Designing a nanobody against a MIP18 family-like domain-containing protein

Target, a MIP18 family-like domain-containing protein: MLEVLGNVYDPEIPIDIVNLGLIYGIDIKGGNVRITMTMTAPGCPASTQIAGESKILVEEIPGVENVEIEIVWDPPWDPSKMSDDAQQSMGIF

Starting nanobody, numbered sequentially along the chain: QVQLQESGGGLEQPGGSLRLSCATSGVASIDNVNGWYRQAPGKQRELVATFLSEDKIRYADFVEGRFTISRDNAKNTVYLQMNGLRPEDTAVYYCHAFVVDSRTGRLYDYWGQGTQVTVSS

Predicted structure:
């Protein structure tokens, strides 16, 4: 699941959404997948692109029948949610 | 209200070509995720091609370079040029769009009514 989402990139920040810390939750029940995610800022214009690409890629996983995506802003995203590697590449310490 | 209307389907010979059109209306916001799915009898609906953004496109592997998606923003129309048609391309082709509801954050699918493409064997 997360391996597939690691192919989805933020168009403004050249880091995949997993390393950016945008994935808040994944709930899997049989063939039904529910993904809760956030964006780096409220009103991000790329939200449809990121959510849509995530749904398309996850739906390609064998056994997945339905994918629901919900974008939430609570808790707000901040740079501390990025992986250690992503923070180092952006110069965040 | 988002509305999607397909046209351009029909009957073709193997190796032939068709161009599908999807007229979109009711979009008040910029929506860059718009494309095509298909469903053959007894099979699940599957992605054919879609814009993910203004300059990002995804094609299904089975397309193998035979189909090209394009758009004309002045006409609010998305196209699918289908070349090298094969009998296995026979399906109902649906125009599709994803929209994120800014109030709820939920990603919604919007579908047209479909246009039949039949490739004789």
């Amino acid at each position: 699941m997360l391996e597939v989402l690691g192919n989805v990139y933020d168009p403004e920040i050249p880091i995949d959404i997993v390393n950016l810390g945008l994935i808040y939750g994944i709930d899997i029940k049989g063939g039904n997948v529910r993904i809760t995610m956030t964006m780096t800022a409220p009103g991000c214009p790329a939200s449809t692109q990121i959510a849509g690409e995530s749904k398309i890629l996850v739906e390609e996983i064998p056994g997945v029948e339905n994918v629901e995506i919900e974008i939430v802003w609570d808790p707000p995203w901040d740079p501390s949610k990025m992986s250690d590697d992503a923070q180092q590449s952006m110069g965040i310490f | 209200q988002v509305q999607l209307q397909e046209s351009g389907g029909g009957l073709e010979q193997p190796g032939g070509s068709l161009r599908l059109s999807c007229a979109t209306s009711g979009v008040a916001s910029i929506d860059n995720v718009n494309g095509w799915y298909r469903q053959a009898p007894g099979k699940q609906r599957e992605l054919v091609a879609t814009f993910l953004s203004e300059d990002k496109i995804r094609y299904a592997d089975f397309v193998e370079g035979r189909f090209t998606i394009s758009r004309d923003n002045a006409k609010n129309t998305v196209y699918l040029q289908m070349n090298g048609l094969r009998p296995e391309d026979t399906a109902v082709y649906y125009c599709h769009a994803f929209v994120v509801d800014s109030r709820t954050g939920r990603l919604y699918d919007y579908w047209g009514q479909g246009t039949q493409v039949t490739v004789s064997s």

Every structure and binding outcome here comes from computation, not experiment.

What happens when the starting nanobody receives L107->A and D109->G in CDR3? Predicted affinity is lower, so the start remains the running best. L107 lies against target A51, K55 and I69 and forms a backbone hydrogen bond with I69, whereas alanine only touches I69. Glycine gives up the salt bridge from D109 to target K55. New hydrogen bonds from binder Y37 to target E59 and binder H96 to target K55 apparently do not compensate.

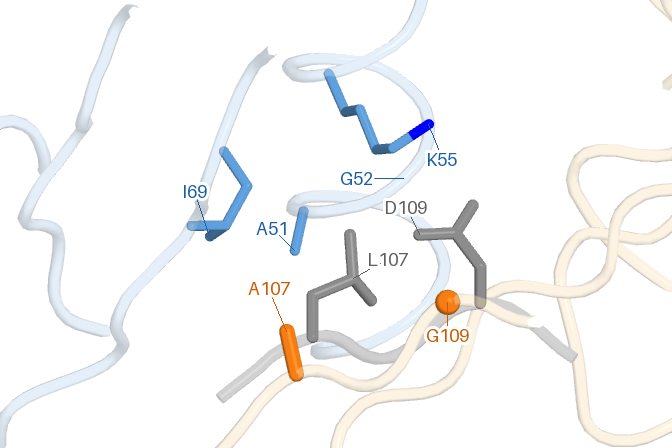
L107->A and D109->G beside target A51, K55 and I69, with old side chains gray, new ones orange and target residues blue. Only one of the repeated predictions is pictured each time, with dashes for its possible hydrogen bonds; the text goes by what most predictions agree on, which may be fewer bonds.

How do F98->L and V100->I, also in CDR3, fare? This variant is more likely to bind, by the model, and becomes the running best. Leucine covers the same target helix residues as phenylalanine: G52, K55 and I56. Isoleucine keeps valine's contacts with target T48 and I71, and also reaches S47. A closer nonpolar fit may be the reason, though neither mutation is tested alone.

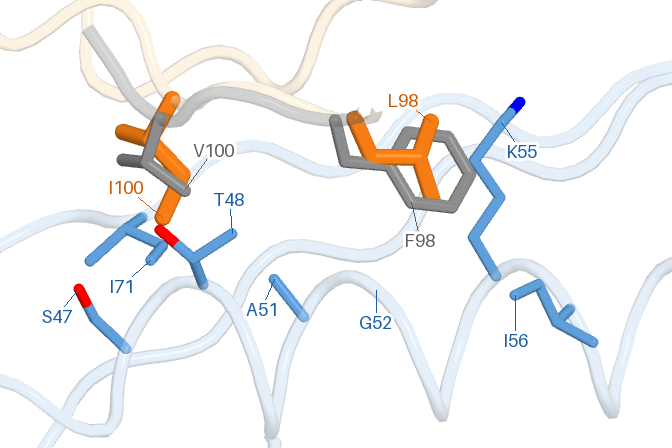
F98->L and V100->I with target S47, T48, G52, K55, I56 and I71.

What follows from K56->E in CDR2 with L98->S in CDR3? The pair is predicted to be damaging and is dropped. K56 forms a salt bridge with target E53; glutamate hydrogen-bonds to target Q49 but puts a negative charge beside E53. The small, polar serine leaves target G52, K55 and I56 and only grazes T48. Charge repulsion and lost packing could both contribute.

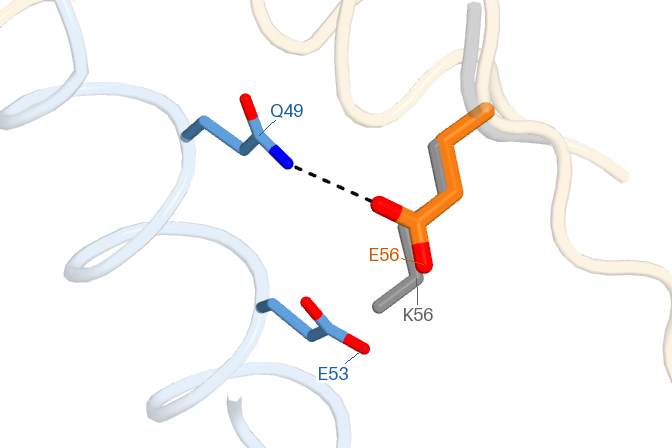
K56->E near target Q49 and E53.

Suppose the CDR3 leucines change through L98->M and L107->I? Predicted affinity falls, and the running best stands. Methionine keeps target G52 and K55 but trades I56 for A51. Isoleucine touches target I71, losing leucine's contacts with A51, K55 and I69, including the backbone hydrogen bond. Both replacements are nonpolar, which suggests that side-chain shape matters too.

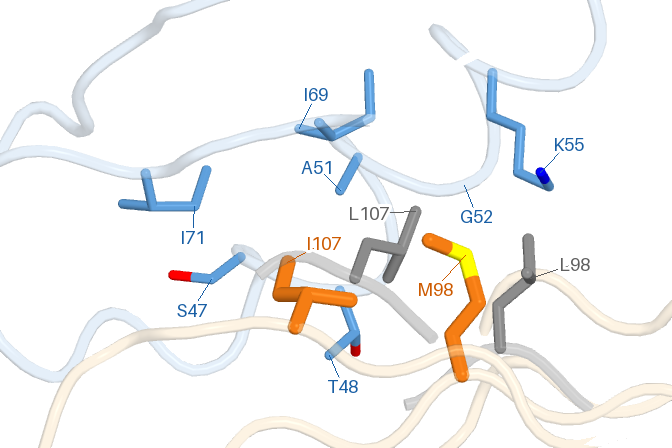
L98->M and L107->I among target A51, G52, K55, I69 and I71.

What is the effect of R58->N in CDR2 and D109->Y in CDR3? The variant is far less likely to bind, by the model, and is discarded. In the running best, R58 rests on target L57 and pairs with E60, while D109 pairs with target K55. Neutral replacements cannot form these salt bridges, a plausible cause, but the model finds no reliable binding arrangement from which to read new contacts.

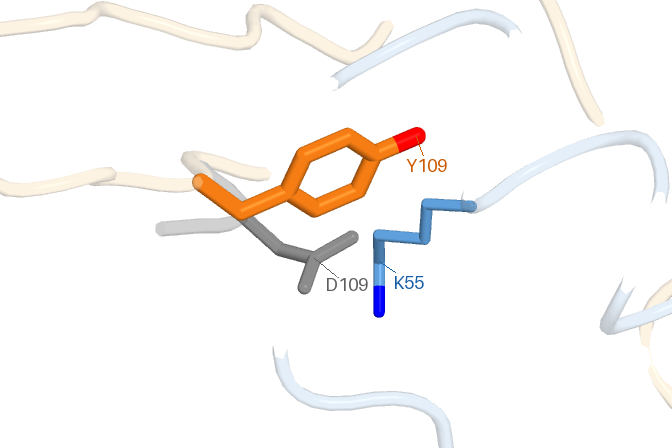
D109->Y near target K55, with the variant laid onto the earlier design's pose.

What about L98->T and R106->E in CDR3? These are predicted to be severely damaging and are not kept. Threonine is shorter and more polar than the leucine covering target G52, K55 and I56. R106 lies against target E70 and near target R34, so glutamate might relieve one charge repulsion while creating another. The variant cannot be placed confidently on the target, leaving these explanations tentative.

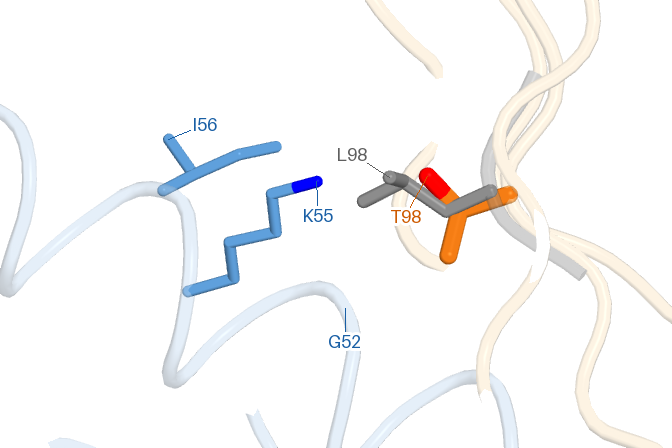
L98->T with target G52, K55 and I56.

Where do N32->Q in CDR1 and K56->R in CDR2 lead? Predicted affinity is higher, and this variant takes over as the running best. Binder position 32 only brushes target T48 with either side chain. Arginine preserves the salt bridge to target E53, where its broad charged group may suit the carboxylate. Meanwhile, binder L52 gains contact with target I56 and binder I100 loses target I71, so the contacts point to no single cause.

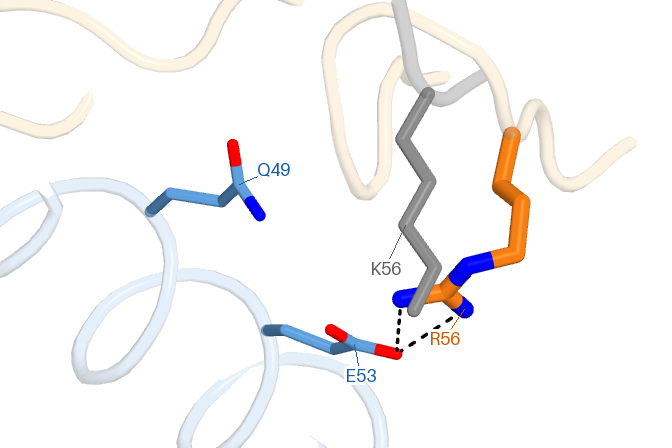
K56->R near target Q49 and E53.

How does L52->H in CDR2 combine with R106->E in CDR3? By the model, binding becomes much less likely, and the running best is unchanged. Histidine puts a polar ring where leucine sits against target E53 and I56, and glutamate again replaces the arginine next to target E70. No dependable pose emerges. R106->E is shared with the previous variant, L98->T and R106->E aside from its partner's background, only in the sense of being the same mutation; it appears in two severe losses, but always with another change, so its role is uncertain.

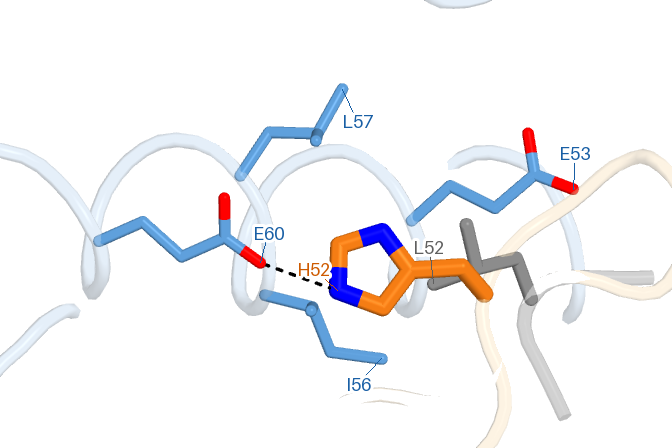
L52->H beside target E53, I56, L57 and E60.

What do A28->P and S29->P do in CDR1? They are predicted to be advantageous and join the running best. Neither position holds a steady target contact before or after. Elsewhere, binder R56 settles against target E53 and binder L52 loses target I56. Prolines restrict the backbone and might steady the loop, but the contacts do not explain the gain.

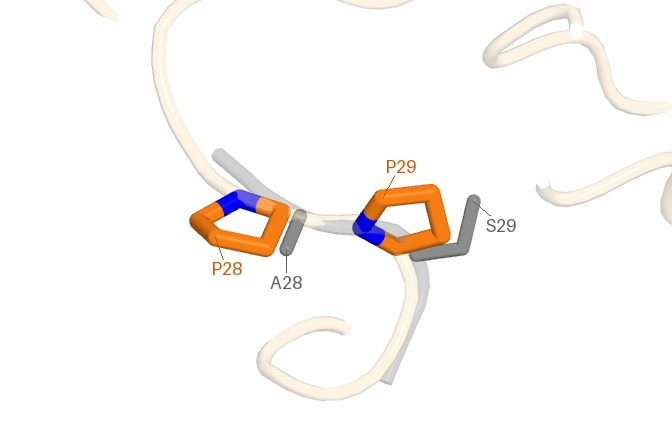
A28->P and S29->P, with no target residue close enough to be drawn.

How do T50->D and S53->A in CDR2 compare? The variant is less likely to bind, by the model, and is set aside. Threonine only skims target I56, whereas aspartate presses against it, and a charge may be poorly accommodated on that nonpolar side chain. Alanine, like serine, makes only marginal contact with target Q49.

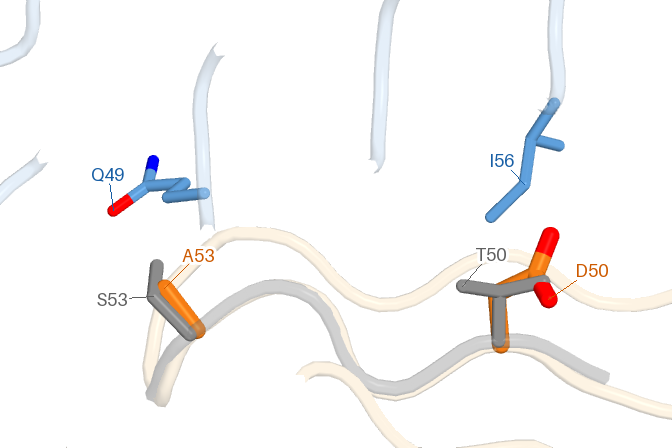
T50->D and S53->A near target Q49 and I56.

What results from R103->E and Y108->L in CDR3? The pair is predicted to be tolerated, with about the same affinity, and is not adopted. Neither position steadily touches the target in either form, which may be why even a charge reversal matters little. Binder I100 regains target I71 while binder L98 loses target I56.

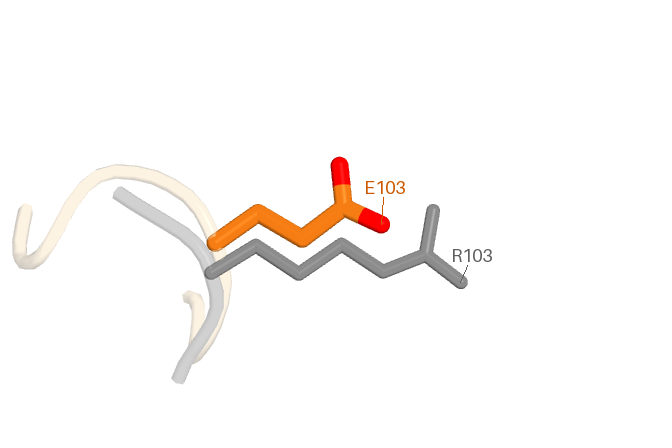
R103->E, with no target residue near enough to be shown.

And if R103->E is paired with D55->V in CDR2? Predicted affinity is essentially unchanged, so the running best stays. Old and new side chains alike lack lasting target contacts, suggesting that these charges contribute little to the interface.

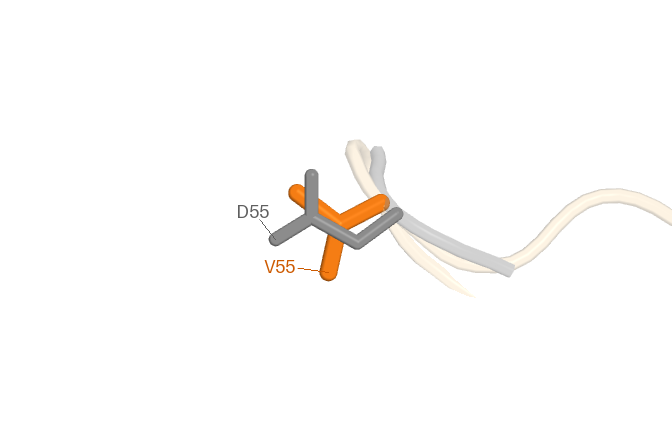
D55->V, with no target residue within drawing range.

What comes of R58->M in CDR2 and G105->P in CDR3? The model makes this variant less likely to bind, and it is left behind. Methionine touches target E60 but cannot replace arginine's salt bridge. Proline retains glycine's backbone hydrogen bond with target I71 and adds packing there, while binder L52 gains target I56 and L57. The lost charge pair may outweigh these additions.

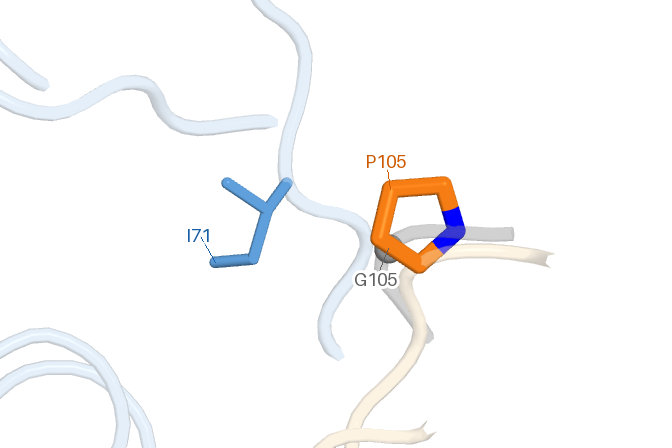
G105->P beside target I71.

How does the design respond to R56->T in CDR2 and V99->T in CDR3? Predicted affinity is lower, and neither mutation is retained. R56 lies against target E53, forms a salt bridge with it and hydrogen-bonds to the backbone of target N7. The short, neutral threonine loses all this and only grazes target Q49. Binder position 99 stays at the fringe of target T48, so position 56 is the likelier cause.

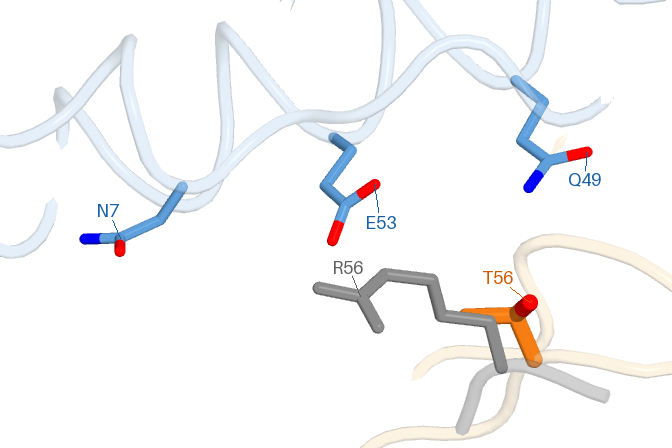
R56->T with target N7, Q49 and E53.

What happens with S53->V in CDR2 and G105->D in CDR3? The combination is predicted to be advantageous and becomes the running best. Serine scarcely reaches target Q49, but valine nestles among target P11, Q49, I50 and E53 and makes a backbone hydrogen bond to E53. Neighboring binder E54 now also meets target P11. Aspartate keeps the backbone hydrogen bond with target I71 and adds packing against it. Filling a partly nonpolar site with valine is an appealing explanation, although the two mutations arrive together.

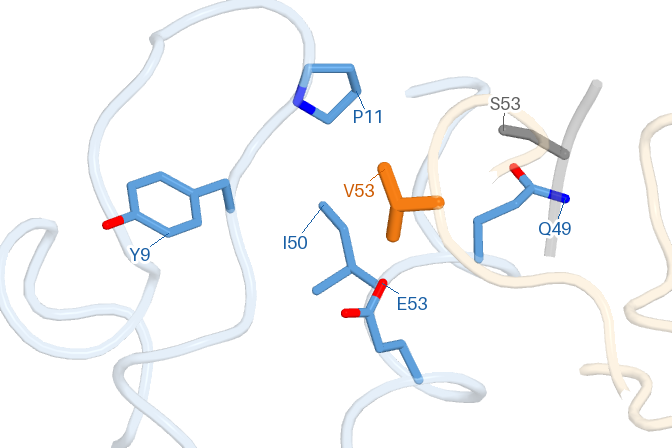
S53->V among target Y9, P11, Q49, I50 and E53, with the old binder laid onto the new pose.

What is the outcome of I30->G in CDR1 with I100->V in CDR3? These are predicted to be tolerated, with no clear gain, and the running best holds. Glycine loses the backbone hydrogen bond from I30 to target Q49. Valine gives up target S47 but still touches T48 and I71, and adds a backbone hydrogen bond to T48. Binder D105 also gains a hydrogen bond to target W73, so gains and losses may balance.

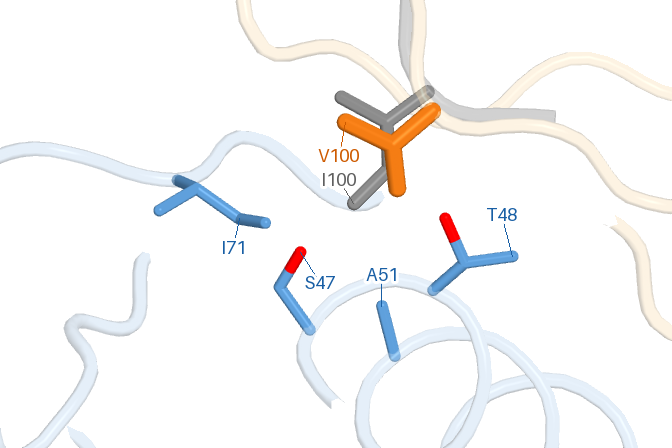
I100->V near target S47, T48, A51 and I71.

How do R58->I in CDR2 and I100->F in CDR3 perform? Predicted affinity is far lower, and the variant is dropped. Isoleucine loses arginine's salt bridge to target E60 and its packing on L57 and E60, only brushing I56 and L57. Phenylalanine keeps target S47, T48 and I71 and adds a backbone hydrogen bond to T48. However, binder L52 loses target I56, V53 loses target I50 and R106 loses target E70. The missing arginine is a likely cause, and the bulky ring may also shift the fit.

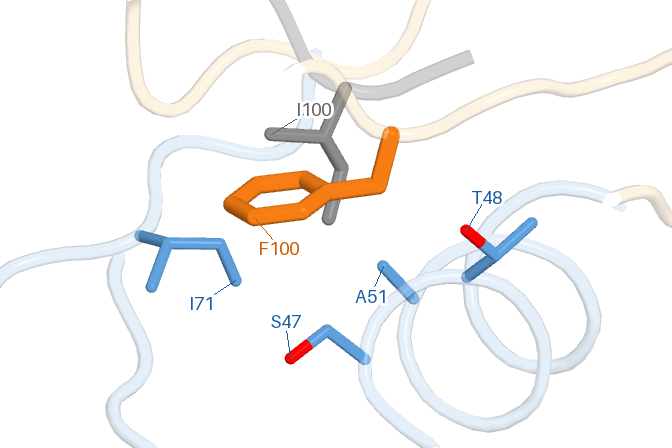
I100->F against target S47, T48, A51 and I71.

What do D105->G and L107->A bring about in CDR3? They are predicted to be strongly damaging and are not carried forward. The backbone hydrogen bonds to target I71 and I69 survive, but glycine no longer packs against I71, and alanine touches I69 without reaching target A51 or K55. Binder L52 and L98 also lose target I56. Backbone pairing seems to need side-chain packing to support it.

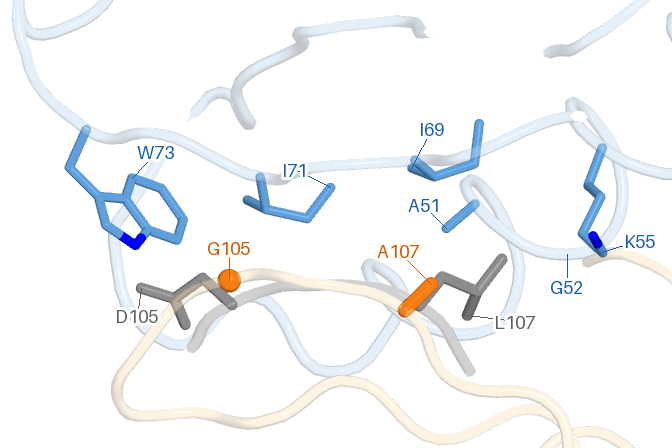
L107->A and D105->G with target A51, K55, I69, I71 and W73.

The best design overall carries A28->P, S29->P, N32->Q, S53->V, K56->R, F98->L, V100->I and G105->D. Its interface is modelled confidently, and it is predicted to be far more likely to bind than the start.

Its sequence is: QVQLQESGGGLEQPGGSLRLSCATSGVPPIDQVNGWYRQAPGKQRELVATFLVEDRIRYADFVEGRFTISRDNAKNTVYLQMNGLRPEDTAVYYCHALVIDSRTDRLYDYWGQGTQVTVSS

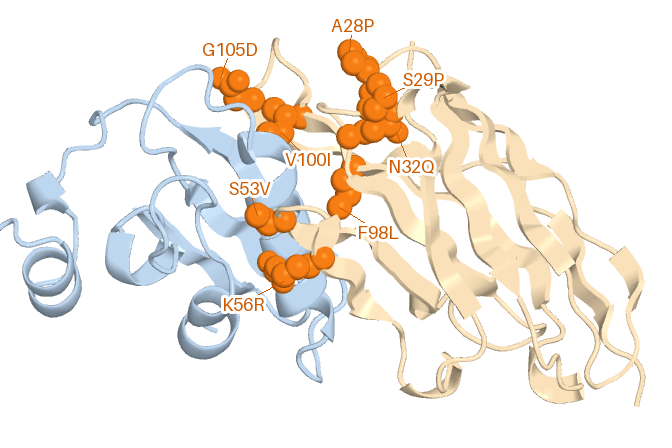
The whole final complex, with the target pale blue, the binder pale orange and side chains that differ from the start as orange spheres.

The predictions favor a binder that covers the target helix from S47 to E60 with well-fitted nonpolar side chains and pairs with the adjacent strand. On the binder, that means leucine at 98 over target G52, K55 and I56, isoleucine or valine at 100 by target T48 and I71, leucine at 52 on target I56, and valine at 53 by target P11 and I50. Binder D105 and L107 provide both backbone hydrogen bonds and packing along the strand, at target I71 and I69. Around this core, the predictions favor arginines at binder 56 and 58 for target E53 and E60, aspartate at 109 for target K55, and retaining R106 beside target E70. Prolines at binder 28 and 29 are favored without touching the target, while 55, 103 and 108 appear permissive.

Because the mutations come in pairs, these individual preferences are inferences. The predictions argue against removing the salt bridges, shrinking or reshaping binder L107, putting small polar residues at 98, and placing acidic side chains against target E53 or I56.